Client: What chemical problem does this site on the ribonuclease P protein component, from candidate-phyla bacteria, pose for a nanobody?

Consultant: It is mostly loops, mixing polar and charged side chains with a few hydrophobic ones. A binder that displaces water from such a surface has to repay the lost hydrogen bonds while fitting an irregular shape. All structures and binding effects discussed here are computed, not measured.

Client: Residue numbers run sequentially along each chain, with no antibody numbering scheme.

The target is: MLPKKNRLTKKGDFERVSSKGNYFSFQNISLKTTSNNSSFPRIGFSIGKKISVKAINRNQIKRVLRESFQEHLPKIAEGVDIVVYFKKDNQSEKLIDSKKTAARVEKLLKKANLIQ

The starting nanobody, our initial working design, is: QVQLQESGGGTVQPGGSLKLSCSAAPEFTISDYVMGWFRQAPGQEREFVAGILRSGRLTYYADSVKGRFTISRDNAMNAVYLQMNSVKAEDTAVYYCAAKKTPRVRFDVSDFDYWGQGTQVTVSS

What does the replacement p.Arg54Ser do in CDR2?

Consultant: Predicted affinity decreases. The binder's Arg54 only grazes target Ser38, Glu78 and Gly79, and the serine variant has no reliable pose. Such faint contacts do not explain the loss.

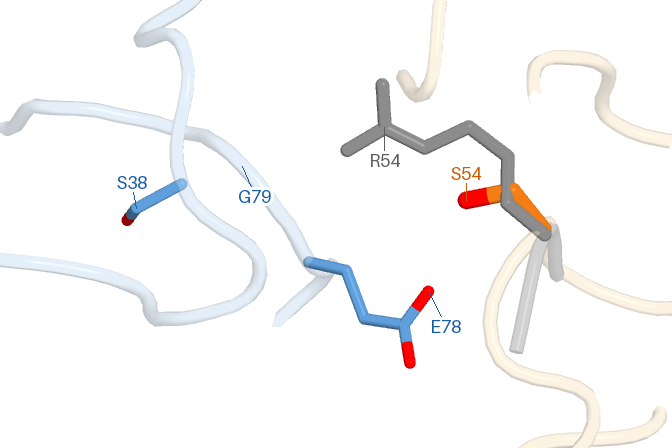
Replacement p.Arg54Ser is overlaid on the earlier pose near Ser38, Glu78 and Gly79, with the old side chain gray, the new one orange and target residues blue. Here and below, any dashes link polar atoms that lie close in one sampled model; only those that persist from model to model count as bonds in the text.

Client: And p.Ser55Ala/p.Tyr60Phe/p.Pro103Tyr, across CDR2 and CDR3?

Consultant: The modelled interaction gets weaker. Ser55 hydrogen-bonds to target Glu78, Tyr60 rests on target Gln116, and Pro103 lies against target Ser35 and Val80. Losing two hydroxyls or swapping a compact ring for a bulky one could each matter, but no dependable pose emerges to show how.

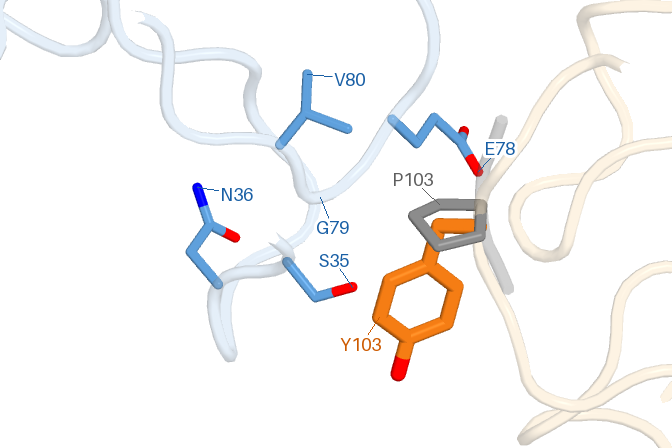
Replacement p.Pro103Tyr is overlaid on the earlier pose near target Ser35 and Val80.

Client: What about p.Arg104His/p.Val105Asp in CDR3?

Consultant: That variant is less likely to bind, by the model. Arg104 hydrogen-bonds to the backbone of target Ala112 and touches Asn113. Val105 pairs backbone to backbone with target Asn113 and packs against Ile115 and Gln116. The new pose is uncertain, though a carboxylate beside that isoleucine may be costly to bury.

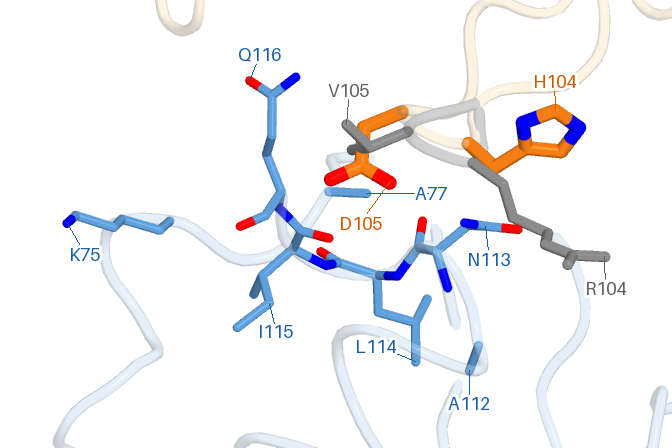
Replacements p.Arg104His/p.Val105Asp are overlaid on the earlier pose near target Ala112, Asn113 and Ile115.

Client: How does p.Arg57Phe/p.Pro103Gln fare?

Consultant: It is predicted to be deleterious. In CDR2, Arg57 forms a salt bridge with target Glu78 and hydrogen-bonds to the backbone of Pro74 and Ile76. Phenylalanine can do neither, but Pro103 changes too and the variant cannot be placed confidently, so the cause stays open.

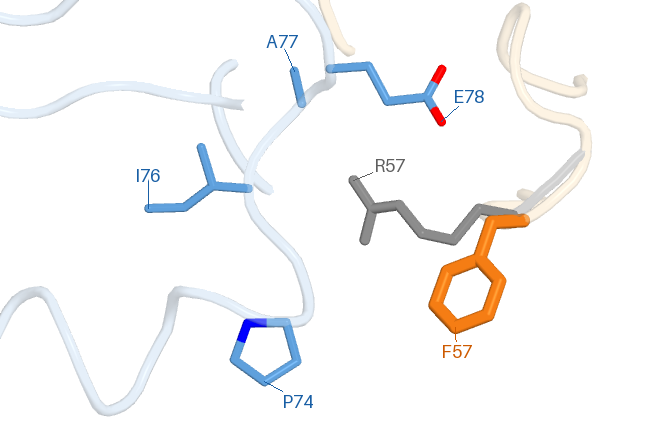
Replacement p.Arg57Phe is overlaid on the earlier pose near target Pro74, Ile76 and Glu78.

Client: Suppose the step is p.Arg104Phe/p.Val105Ala.

Consultant: Predicted affinity falls, with no trustworthy pose. Phenylalanine cannot donate arginine's hydrogen bond to target Ala112, and alanine offers less surface than valine to target Ile115 and Gln116. Either might contribute.

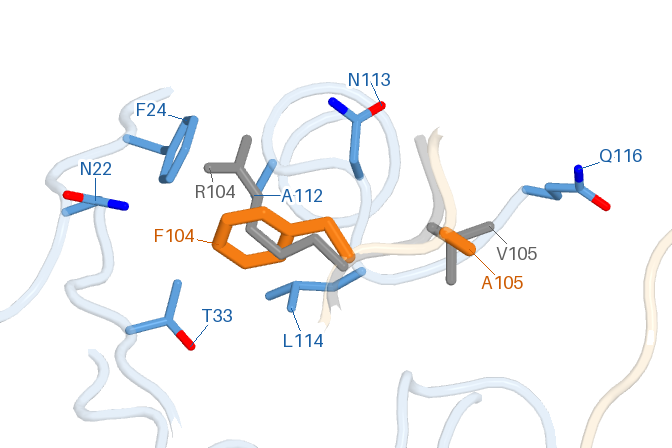
Replacements p.Arg104Phe/p.Val105Ala are shown with target Ala112, Asn113 and Gln116.

Client: What happens with p.Val105Glu/p.Arg106Glu?

Consultant: Binding becomes less likely, by the model. These CDR3 residues lie along the target's C-terminal stretch, with Arg106 against Asn113. The variant's pose is unresolved. Although the target is rich in lysine, extra negative charge may be a poor trade for valine's hydrophobic packing.

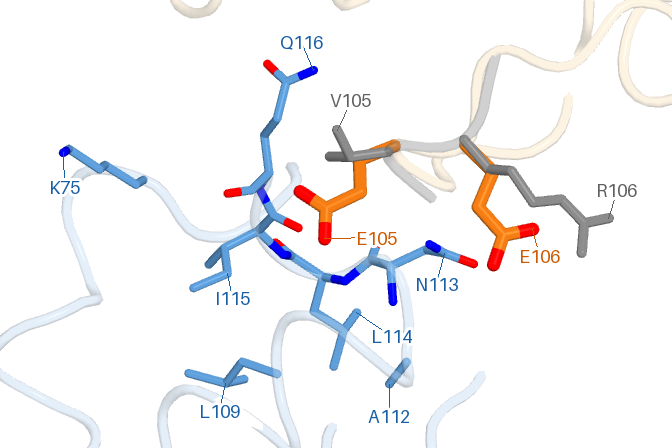
Replacements p.Val105Glu/p.Arg106Glu are overlaid on the earlier pose near target Asn113, Ile115 and Gln116.

Client: And p.Ser55Asn by itself?

Consultant: The modelled interaction weakens, and no convincing pose remains. Asparagine can donate hydrogen bonds too, so the bond to target Glu78 probably depends on serine's short reach and geometry.

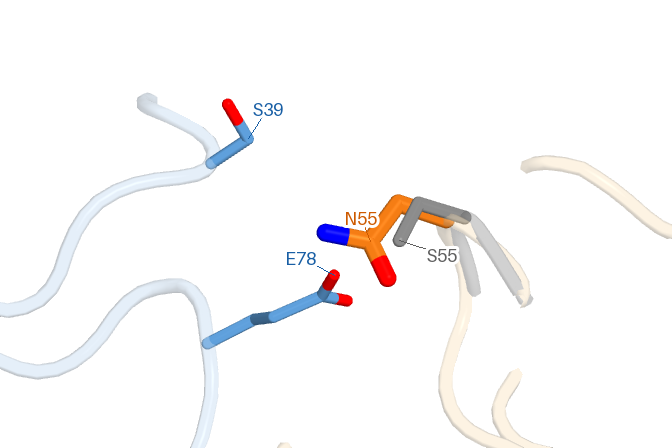
Replacement p.Ser55Asn is overlaid on the earlier pose near target Ser39 and Glu78.

Client: What of p.Tyr60Val/p.Arg106Tyr?

Consultant: The pair is predicted to be deleterious. It takes away the ring lying on target Gln116 and the flexible, charged side chain beside target Asn113. Without a reliable pose, I cannot tell which matters more.

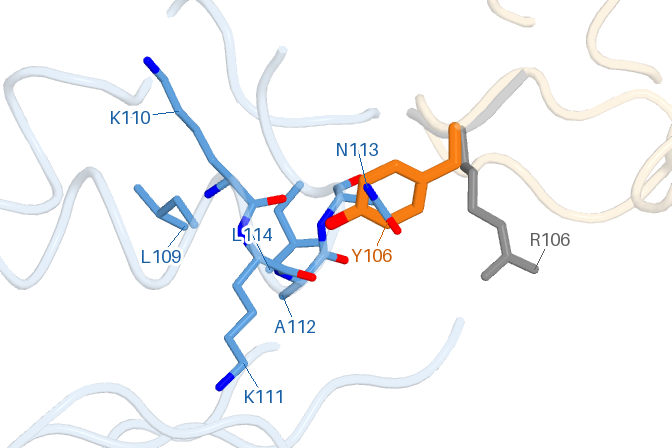
Replacement p.Arg106Tyr is overlaid on the earlier pose near target Ala112 and Asn113.

Client: What does p.Tyr60Leu do alone?

Consultant: Predicted affinity drops. The pose is doubtful, but the single replacement suggests that hydrophobicity is not enough beside target Gln116. Tyrosine's flat ring, its hydroxyl or both may be useful.

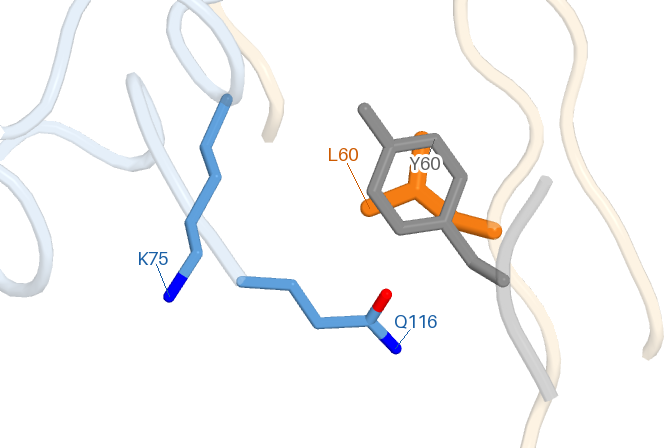
Replacement p.Tyr60Leu is shown with target Lys75 and Gln116.

Client: And p.Arg57Thr?

Consultant: This design is less likely to bind, by the model, and has no settled pose. Short, neutral threonine cannot form the salt bridge to target Glu78 and probably cannot reach the Pro74 and Ile76 backbone.

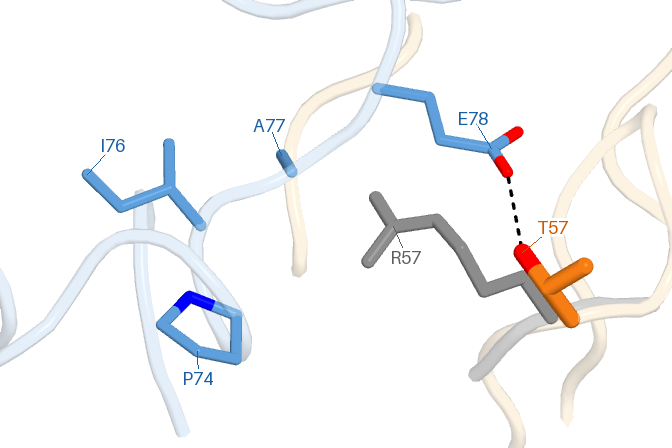
Replacement p.Arg57Thr is shown with target Pro74, Ile76 and Glu78.

Client: How about p.Leu58Glu/p.Arg106Gln?

Consultant: The modelled interaction gets weaker. Leu58, in CDR2, packs against target Lys75. Glutamate might pair with that lysine, but it could also be repelled by nearby target Glu78, and position 106 loses its charge beside target Asn113. No firm pose decides between these effects.

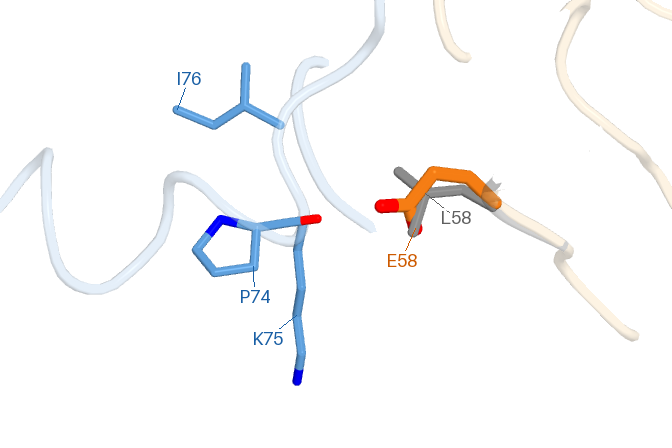
Replacement p.Leu58Glu is overlaid on the earlier pose near target Pro74, Lys75 and Ile76.

Client: What comes of p.Leu58Ile/p.Tyr60Phe?

Consultant: Predicted affinity decreases. The branch point moves in the side chain facing target Lys75, and the ring on target Gln116 loses its hydroxyl. The old contacts do not clearly explain why such small changes leave the pose uncertain.

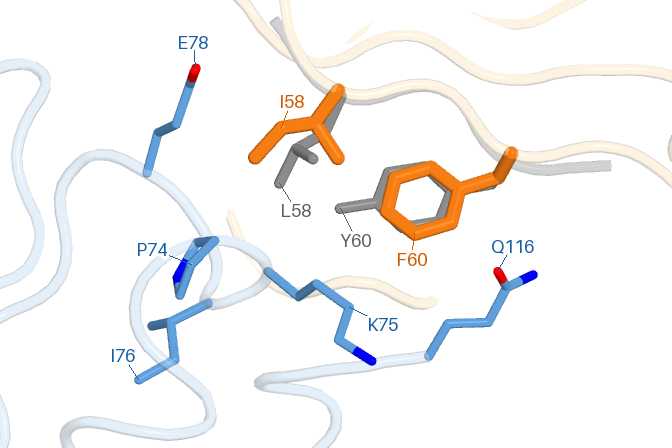
Replacements p.Leu58Ile/p.Tyr60Phe are shown with target Lys75 and Gln116.

Client: And p.Leu53Asn/p.Ser55Arg/p.Leu58Val, all in CDR2?

Consultant: Together they are predicted to be deleterious. Leu53 packs on target Glu78 while Ser55 hydrogen-bonds to it, and both change as the side chain facing target Lys75 shrinks. Arginine complements glutamate in charge but may be too large here. With no credible pose, that remains a guess.

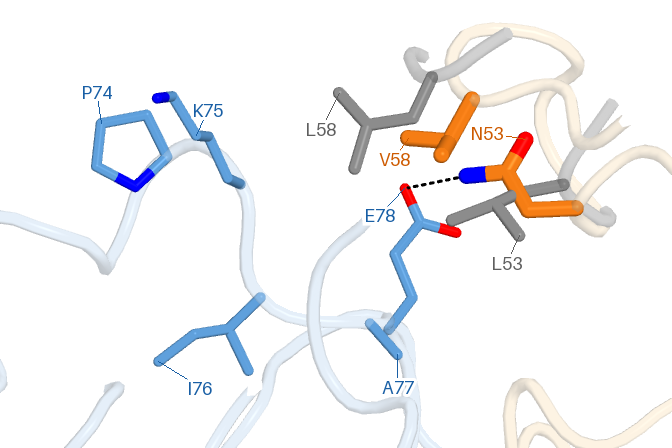
Replacements p.Leu53Asn/p.Leu58Val are shown with target Lys75 and Glu78.

Client: What does p.Leu58Gln/p.Arg106Lys do?

Consultant: Predicted affinity increases greatly, and this becomes the working design. Where leucine leaned on target Lys75, Gln58 hydrogen-bonds to the backbone of Ile76 and Glu78 and packs against Ala77 and Glu78. Lys106 keeps arginine's contact with target Asn113.

Elsewhere, the binder's Arg57 trades its bonds to the target's Pro74 and Ile76 backbone for one to the Ser39 backbone. Arg54 gains a bond to the target's Asn36 backbone, and Pro103 reaches target Gly79. A neutral amide that can both donate and accept hydrogen bonds plausibly suits this loop, though the lysine may share the credit.

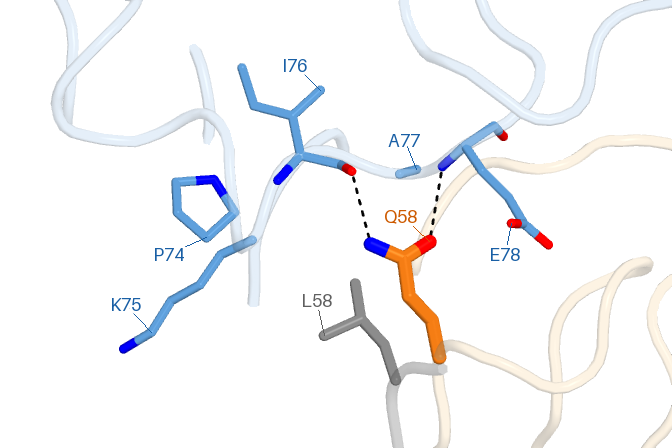
Replacement p.Leu58Gln is shown with target Lys75, Ile76, Ala77 and Glu78.

Client: On that background, what about p.Arg57Lys?

Consultant: It is predicted to be neutral, so the working design keeps arginine. Arg57 bonds to the target's Ser39 backbone and forms the salt bridge with Glu78, whereas lysine holds no persistent contact. Those bonds seem dispensable here, perhaps because Gln58 now secures the loop, although retaining the positive charge may still matter.

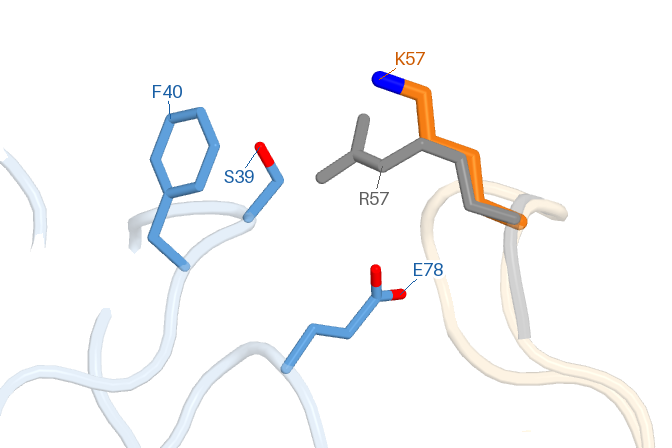
Replacement p.Arg57Lys is shown with target Ser39, Phe40 and Glu78.

Client: And p.Ser55Leu/p.Gly56Ala/p.Pro103Asn?

Consultant: The modelled interaction gets much weaker, with no dependable pose. Ser55 bonds to target Glu78 through both backbone and side chain, Gly56 just brushes that residue, and Pro103 lies on target Ser35, Gly79 and Val80. Losing the hydroxyl and crowding CDR2 would fit the other serine replacements, but the three effects cannot be separated.

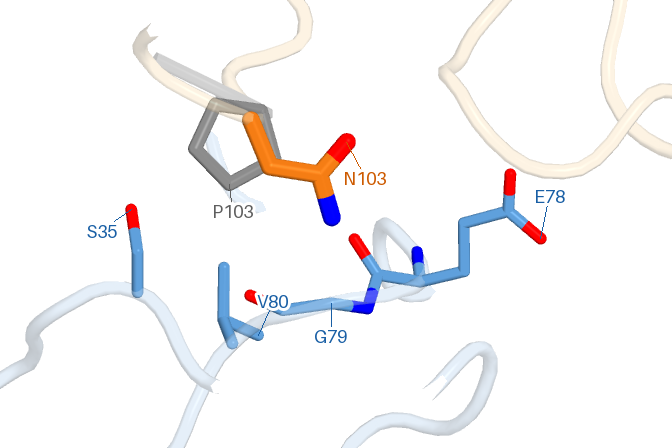
Replacement p.Pro103Asn is overlaid on the earlier pose near target Ser35, Gly79 and Val80.

Client: How does p.Arg104Ser fare?

Consultant: It is more likely to bind, by the model, and is carried forward. In the working design, Arg104 packs against target Asn113 and Leu114. Serine keeps only the Asn113 contact, while neighboring Val105 gains packing on target Asn113 and Ile115. A small side chain may let CDR3 settle closer, which bulky histidine and phenylalanine would not necessarily allow.

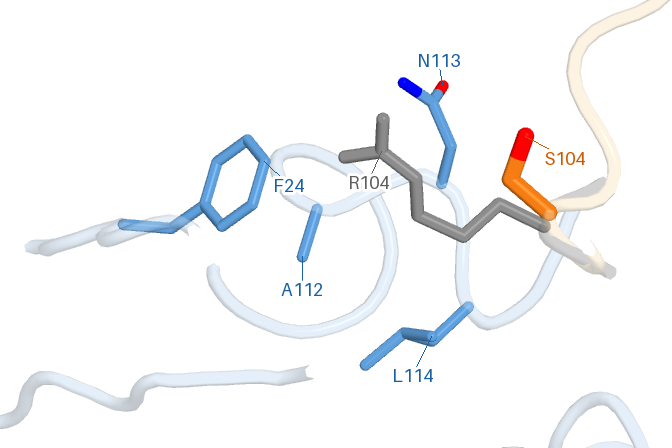
Replacement p.Arg104Ser is shown with target Ala112, Asn113 and Leu114.

Client: What about p.Arg54Leu/p.Pro103Arg/p.Val105Ile?

Consultant: The set is predicted to be beneficial and joins the working design. Leu54 gives up arginine's bonds to the target's Asn36 and Ser38 backbone, packs on Ser39 and keeps its own backbone bond to Glu78. Arg103 loses proline's contact with target Val80 but still covers Ser35 and Gly79, adding hydrogen bonds to the Asn36 and Gly79 backbone. Ile105 keeps the backbone pairing with target Asn113 and the packing on Leu114, Ile115 and Gln116, while its other packing shifts from Asn113 to Ala77.

The binder's Gln58 also touches target Lys75 and switches from the backbone of Glu78 to its side chain, and Leu53 loses contact with target Ala77. Arginine's reach and isoleucine's extra carbon may both help, but no replacement is isolated.

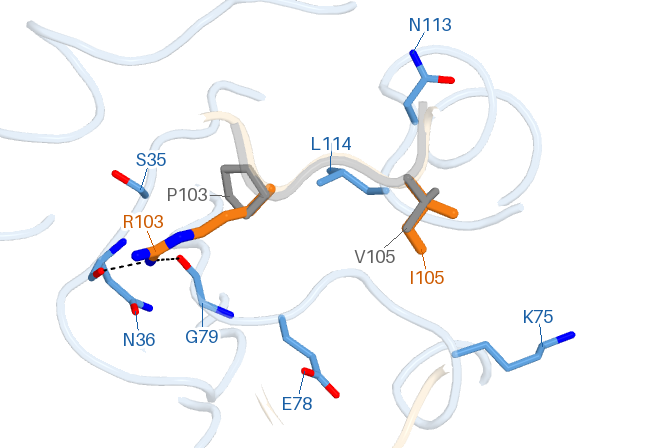
Replacements p.Pro103Arg/p.Val105Ile are shown with target Ser35, Asn36, Gly79, Asn113 and Leu114.

Client: Which design is best overall?

Consultant: The one carrying p.Arg54Leu/p.Leu58Gln/p.Pro103Arg/p.Arg104Ser/p.Val105Ile/p.Arg106Lys. Its predicted affinity is far higher than at the start, and its interface is modelled with confidence.

Its sequence is: QVQLQESGGGTVQPGGSLKLSCSAAPEFTISDYVMGWFRQAPGQEREFVAGILLSGRQTYYADSVKGRFTISRDNAMNAVYLQMNSVKAEDTAVYYCAAKKTRSIKFDVSDFDYWGQGTQVTVSS

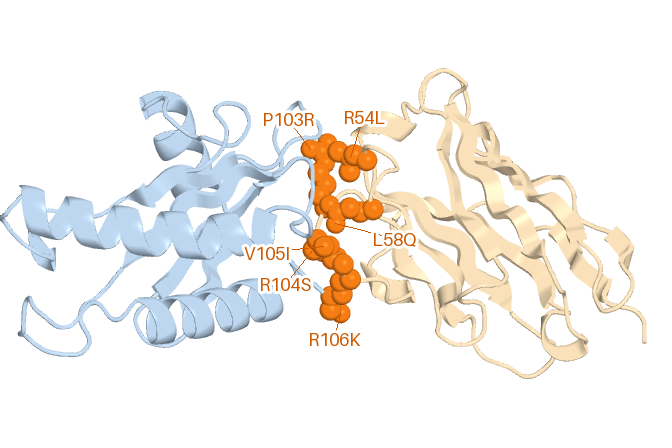
The final complex shows the target in pale blue and the binder in pale orange, with side chains that differ from the start as orange spheres.

Client: So what does this target want from a binder?

Consultant: The predictions favor hydrogen bonds to its loop backbone, supported by close packing. In CDR2, they favor surrounding target Glu78 with Leu53, the backbone of Leu54, a small hydroxyl at 55 and a neutral amide at 58, which also bonds to the target's Ile76 backbone. Tyrosine at 60 covers target Gln116.

In CDR3, they favor a long hydrogen-bond donor at 103 for target Asn36 and Gly79, a small residue at 104, a branched hydrophobic one at 105 with its backbone paired to target Asn113, and lysine at 106. Only the gain at 104 is shown by a single replacement.

They disfavor replacing Ser55 or Tyr60 and, on the starting design, serine at 54 or removing the charge at 57. Acidic residues at 58, 105 and 106 and rings at 104 also look best avoided, though that evidence comes only from combined replacements.